Nanobody design against ribonuclease P protein subunit p14

Target, ribonuclease P protein subunit p14 from Gnathostomata: MPALATTYERIVYKNPSEYHYMKVCLEFQDHGVGLNAAQFKQLLISALKDLFGEVGAALPVDVLTYEEKTLSAILRICSSGLVKLWSSLTLLGSYKGKKCAFRVIQVSPFLLALSGNSRELILD

Starting nanobody, numbered sequentially along the chain: QVQLVESGGGLVQAGGSLRLSCAASGFTLSSILTWWYRQAPGKEREWVAAILSDESLPWYADSVKGRFTISRDNAKNTVYLQMNSLKPEDTAVYYCNVIEQSSSWGSYLYWGQGTQVTVSA

In silico complex, binder last:
Amino acid sequence: MPALATTYERIVYKNPSEYHYMKVCLEFQDHGVGLNAAQFKQLLISALKDLFGEVGAALPVDVLTYEEKTLSAILRICSSGLVKLWSSLTLLGSYKGKKCAFRVIQVSPFLLALSGNSRELILD
Amino acid sequence: QVQLVESGGGLVQAGGSLRLSCAASGFTLSSILTWWYRQAPGKEREWVAAILSDESLPWYADSVKGRFTISRDNAKNTVYLQMNSLKPEDTAVYYCNVIEQSSSWGSYLYWGQGTQVTVSA
Repeated sequence: MPALATTYERIVYKNPSEYHYMKVCLEFQDHGVGLNAAQFKQLLISALKDLFGEVGAALPVDVLTYEEKTLSAILRICSSGLVKLWSSLTLLGSYKGKKCAFRVIQVSPFLLALSGNSRELILD
Repeated sequence: QVQLVESGGGLVQAGGSLRLSCAASGFTLSSILTWWYRQAPGKEREWVAAILSDESLPWYADSVKGRFTISRDNAKNTVYLQMNSLKPEDTAVYYCNVIEQSSSWGSYLYWGQGTQVTVSA
């Protein structure tokens, strides 16, 4: 496994588990619903607050990327907050009276593991 | 109504293995997110593993990574936690939490009563 093993070993080498990264998208039952980045961030905070109160609302969540046309994002959260964020997003069912759901596509302690195309990953 | 029963706990010597089960009934498995967490007396809850209904996103806390494996049998509505290389610090009551997503866009959070795991030195 010479060449593939070399690539695999680089990917598997672990960074500290201080943070976890979550690739998500937001889906609506009805078409044509849009959110800008600020609205998307506020929805995350609201979902956390709805389930965990002010402790959830205070949880630092970084939106590393956000694509408005697909309502998709890469999120960063401290590892101790991962379960709260994941649970809150899964339980969210509506936005401004419109039925919706987050889809958690991938969760990883490694940012690069979330993208099959690292050339499209842009960190702000 | 979702009904959760944890089982498979017990007393085991350090280095041993146990497999915990969390059996859910009353709903389809495709919409369920399952968490395992544990709590020892006087300690905070520790979330140890999670899995989606399609088994595509297993997650593990660093304290158990490489030793614990979460898996799911969708036909039986059951989630498993295989615990290998057990250490005394793994001693706790283990709970599963299940988030049920109904055929509507609503979801519910359920939890069981827990199963005791005791690891002797």

Each reported effect, like each structure, rests on computational prediction rather than measurement.

1. In the first trial, L33→N is predicted to be detrimental to binding. It replaces a hydrophobic CDR1 side chain with a polar amide. Neither version has a reliably modelled position on the target, so contacts cannot explain the difference. The starting design remains the running best.

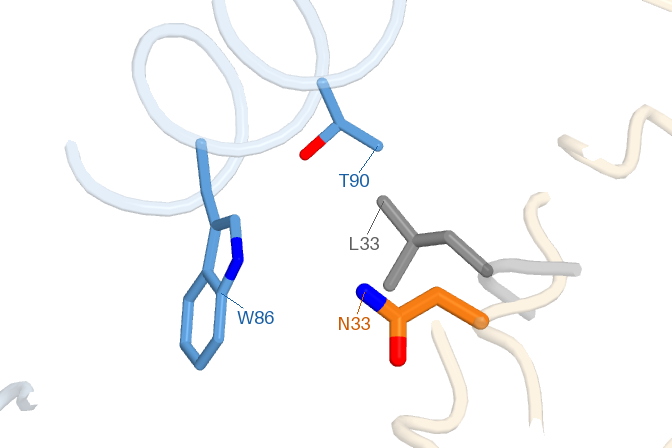
L33→N near target W86 and T90, with the old side chain gray, the new one orange and target residues blue. Only one of the repeated predictions is pictured each time, with dashes for its possible hydrogen bonds; the text goes by what most predictions agree on, which may be fewer bonds.

2. For this binder, L57→I is expected to hinder binding. The change moves a CDR2 side chain's branch point closer to the backbone. The binder's placement stays uncertain, and leucine is kept.

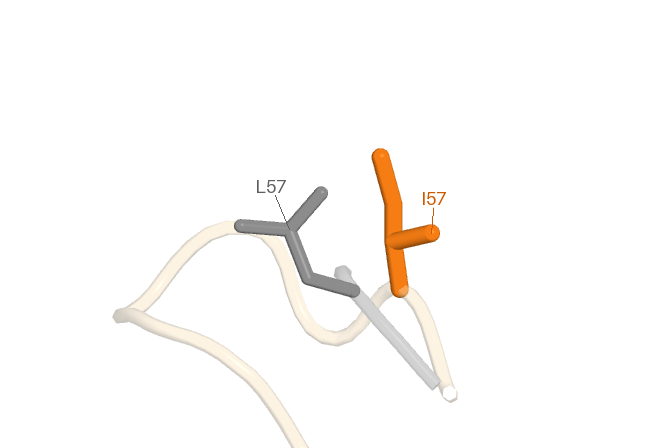
L57→I, with the old binder laid onto the new pose and no target residue close enough to draw.

3. The S107→M variant is predicted to be an impaired binder. A long, nonpolar side chain replaces a small hydroxyl in CDR3, but no dependable interface emerges to show why this fares worse. Serine stays.

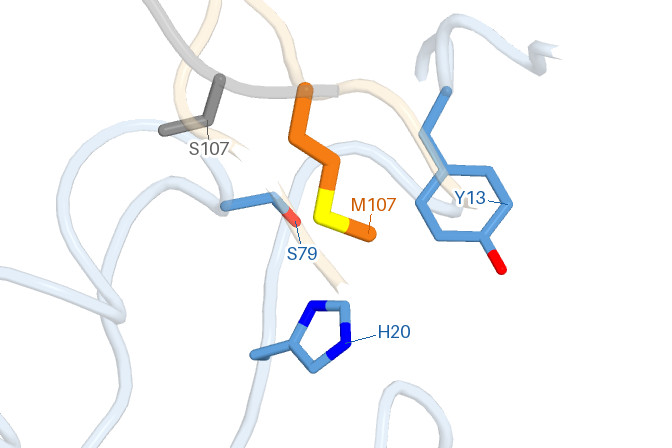
S107→M with target Y13, H20 and S79, the old binder laid onto the new pose.

4. In terms of predicted binding, L33→P/A50→V/S104→I/L109→F is a step backward from the running best. The set puts a rigid proline in CDR1 and larger hydrophobic groups in CDR2 and CDR3. The pose remains unresolved, no single change can be blamed, and all are dropped.

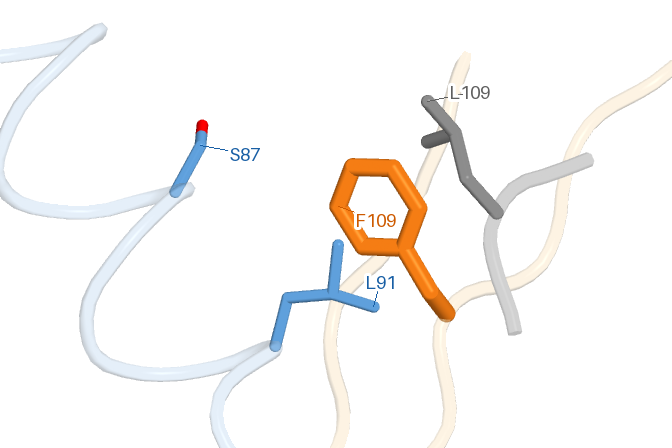
L109→F with target S87 and L91.

5. The binder bearing L33→A/L57→Y/W105→S/Y108→N is expected to engage the target less tightly than the running best does. It shortens a CDR1 side chain, adds a ring to CDR2 and strips the aromatic groups from CDR3 positions 105 and 108. With no trustworthy contacts to compare, the cause is unclear, and the set is discarded.

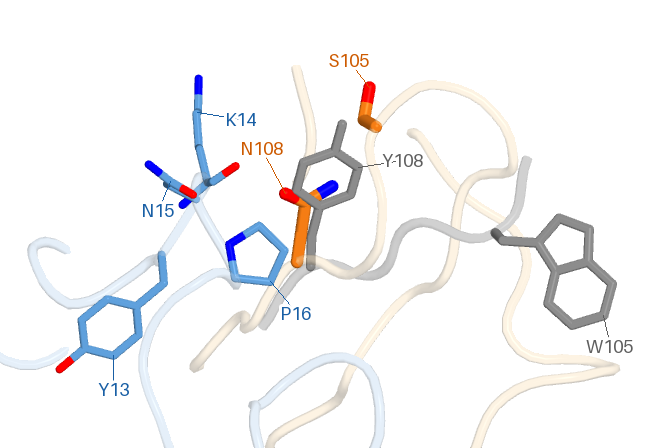
W105→S/Y108→N with target Y13, K14, N15 and P16, the old binder laid onto the new pose.

6. As far as modelled binding goes, L52→I/L57→M/I99→V/Q101→Y is detrimental. Conservative hydrophobic swaps in CDR2 and CDR3 accompany a new tyrosine in CDR3. The binder again finds no settled position, and the starting design stands.

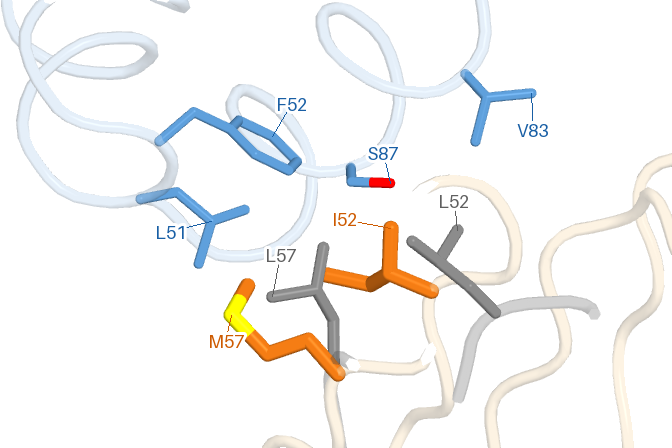
L57→M/L52→I with target L51, F52, V83 and S87, the old binder laid onto the new pose.

7. For this binder, Q101→R is predicted to help binding, and the variant becomes the running best. A defined interface now appears. Binder L33, W35, L52 and I99 rest against the target helix carrying V83, W86, S87, T90 and L91, while binder W105 lies across the strands and loops around target F28 and A101. The new CDR3 arginine sits near target R103, a pairing of like charges that would ordinarily repel, so this contact does not explain the gain.

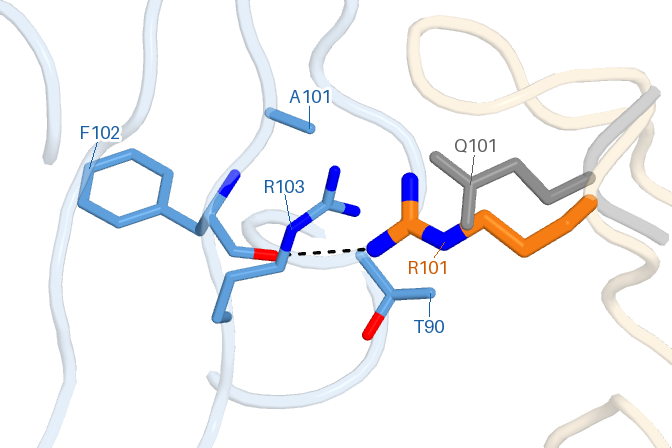
Q101→R with target T90, A101, F102 and R103.

8. The predicted verdict on I99→V is an impaired binder. In CDR3, isoleucine reaches target S87, T90 and L91, whereas valine keeps only T90 and L91. Binder L57 also loses contact with target W86. The shorter side chain probably leaves this stretch of helix less well covered, and I99 is retained.

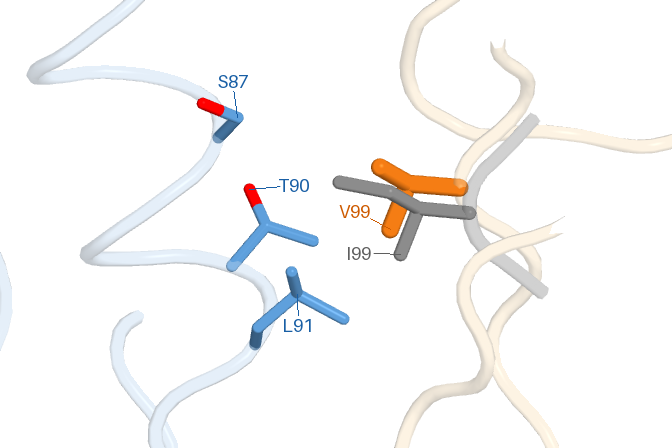
I99→V with target S87, T90 and L91.

9. In terms of predicted binding, W35→F/L52→F/R101→D/Y108→W is a large step backward. In the running best, binder W35 in CDR1 lies against target V83 and S87, binder L52 in CDR2 meets target W86, and binder Y108 grazes target L91. The variant resizes these side chains, reverses the charge at position 101 and loses its defined pose. Disrupted packing is plausible, but the changes cannot be separated, and none is kept.

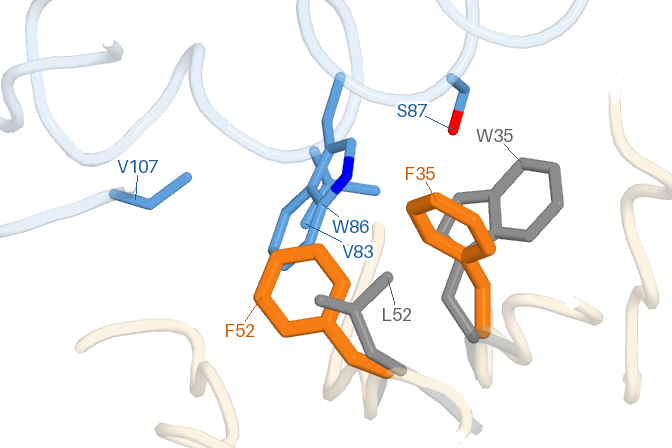
L52→F/W35→F with target V83, W86, S87 and V107, the variant laid onto the earlier design's pose.

10. The binder bearing I99→F is expected to hold the target less tightly than the running best does. The ring still meets target T90 and L91 but gives up S87. The pose shifts, and binder S107 and L109 both lose target L91. Since smaller and larger replacements each forfeit S87, the site seems to suit isoleucine's particular size and shape, and I99 stays.

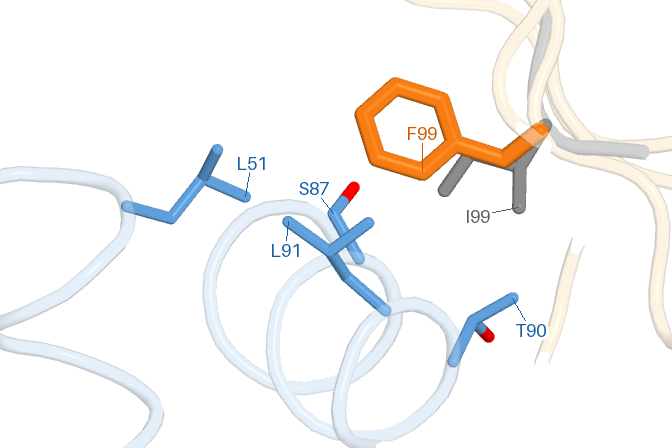
I99→F with target L51, S87, T90 and L91.

11. As far as computed binding goes, S104→T/S107→Y/Y108→L/L109→I is strongly detrimental. Before these CDR3 changes, binder S107 and L109 press against target L91, with Y108 at its edge, and binder S104 brushes target A101 and R103. Afterward, the binder cannot be placed reliably. Reshaping so much around L91 may spoil the fit, though no change is isolated. The running best is unchanged.

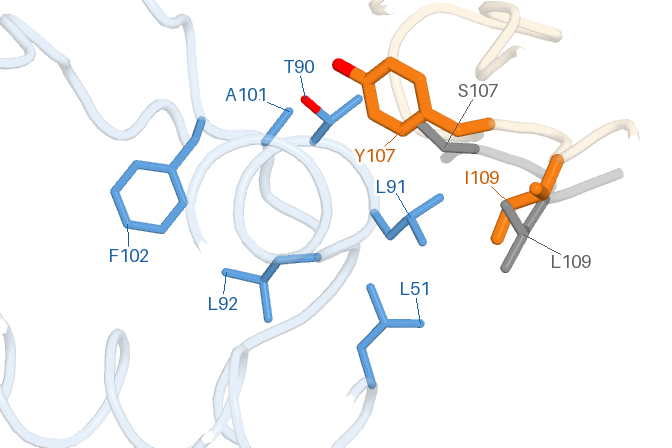
S107→Y/L109→I with target L51, T90, L91, L92, A101 and F102.

12. For this binder, L33→I/R101→I/W105→T/S107→M is predicted to hinder binding severely. Binder W105 spans target E27, F28, Q29, K99, C100 and A101, a surface that threonine is probably too small to cover. The set also removes binder R101 and alters the side chains that meet target W86 and L91. The pose becomes uncertain, the blame cannot be apportioned, and the set is dropped.

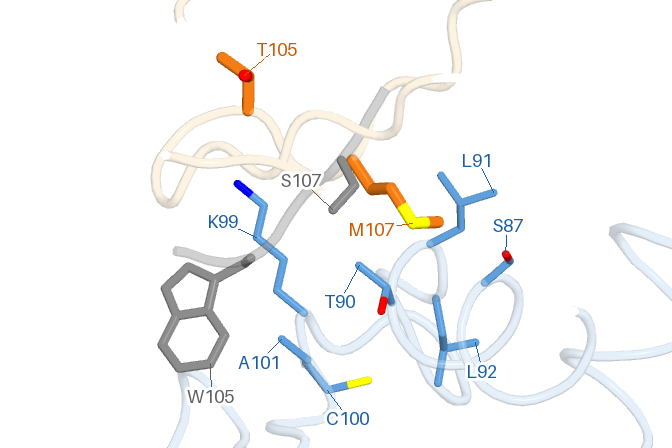
W105→T/S107→M with target S87, T90, L91, L92, K99, C100 and A101, the variant laid onto the earlier design's pose.

13. The L33→W/S104→I/W105→Y/G106→E variant is predicted to be a greatly improved binder, and it becomes the running best. Where binder L33 meets only target W86, tryptophan covers V83, W86, S87 and T90 and hydrogen-bonds to T90. In CDR3, E106 forms a salt bridge with target K99, where glycine has no steady contact. Binder Y105 keeps the former tryptophan's contacts except target E27, while binder I104 only skims target A101.

The pose shifts as well. Binder W35 gains target F52 and K84, and binder W59 hydrogen-bonds to the backbone of target S80. Binder W47 leaves target V83, W59 leaves target L82, and binder R101 is no longer close to target R103. Broader helix coverage and better charge matching are likely contributors, but the credit belongs to the set as a whole.

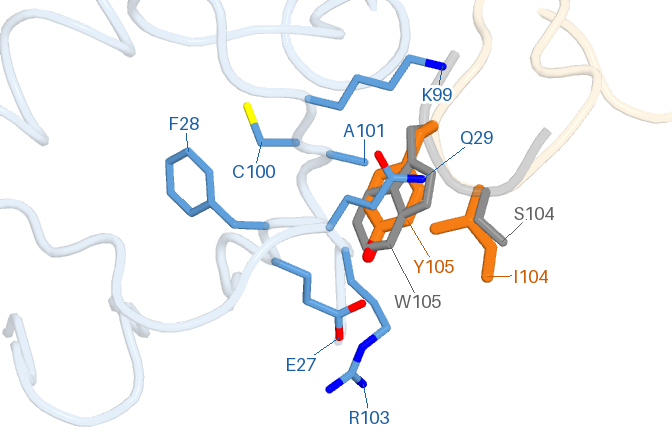
W105→Y/S104→I with target E27, F28, Q29, K99, C100, A101 and R103.

14. In terms of predicted binding, L57→F improves on the running best and is carried forward. This CDR2 residue keeps target W86 while trading V83 for L82. Binder I32 gains contact with target T90, although binder R101 no longer packs against that threonine. In this pose, a flat aromatic ring may fit beside target W86 and L82 better than leucine does.

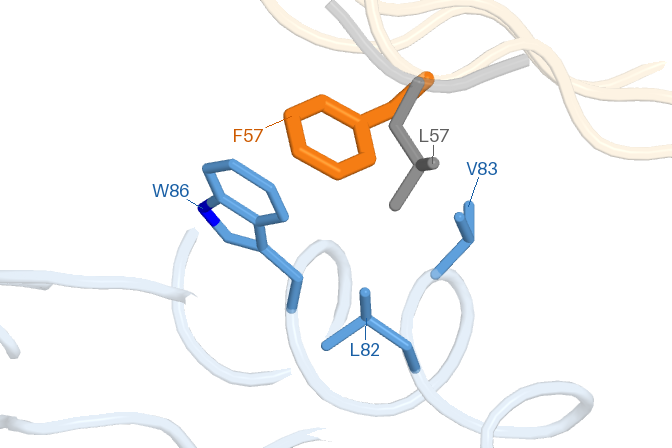
L57→F with target L82, V83 and W86.

15. The binder bearing I104→Y is expected to engage the target about as tightly as the running best does. Isoleucine makes only glancing contact with target A101, whereas tyrosine lies against A101 and E27 and hydrogen-bonds to E27. The added contacts bring no clear gain, perhaps because burying polar groups costs about as much as it returns. I104 is retained.

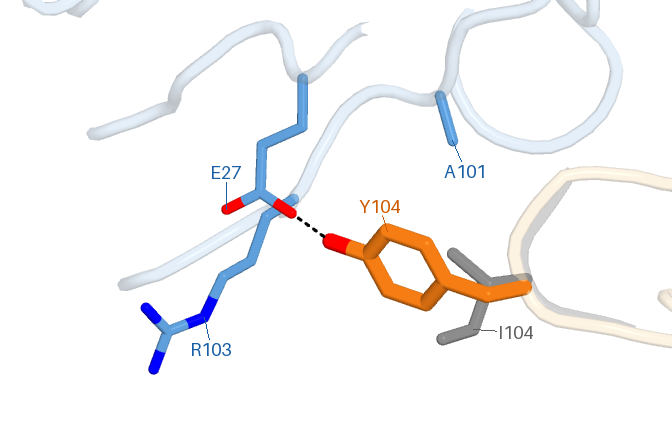
I104→Y with target E27, A101 and R103.

The best design overall comes from trial 14 and carries L33→W/L57→F/Q101→R/S104→I/W105→Y/G106→E. It is predicted to bind far better than the starting design, with a confidently modelled interface.

Final nanobody: QVQLVESGGGLVQAGGSLRLSCAASGFTLSSIWTWWYRQAPGKEREWVAAILSDESFPWYADSVKGRFTISRDNAKNTVYLQMNSLKPEDTAVYYCNVIERSSIYESYLYWGQGTQVTVSA

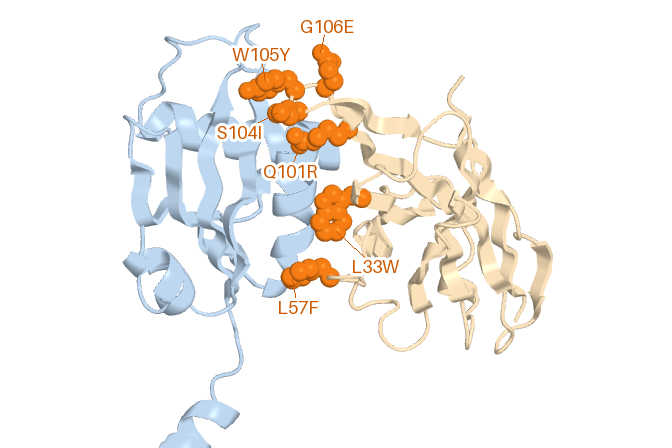
The final complex, with the target pale blue, the binder pale orange and side chains that differ from the start as orange spheres.

The predictions favor broad hydrophobic coverage of the target surface from L82 to L91, supported by hydrogen bonds. Tryptophans at binder positions 33 and 35 supply both, bonding to target T90 and S87 respectively. Binder L52 and F57 meet target W86, binder W47 covers target F52, and binder W59 bonds to the backbone of target S80. Isoleucine suits binder position 99, with S107 and L109 alongside it against target L91. Binder R101 and S107 hydrogen-bond to the backbone of target T90. On the neighbouring strands and loops, the favored design places an aromatic side chain at position 105 and an acidic one at 106, opposite target K99, while position 104 accepts isoleucine or tyrosine.

The predictions argue against shrinking or enlarging binder I99. They also counsel caution over bulky residues at binder position 107, small ones at 105 and replacing R101, although that evidence comes from combined changes or uncertain poses.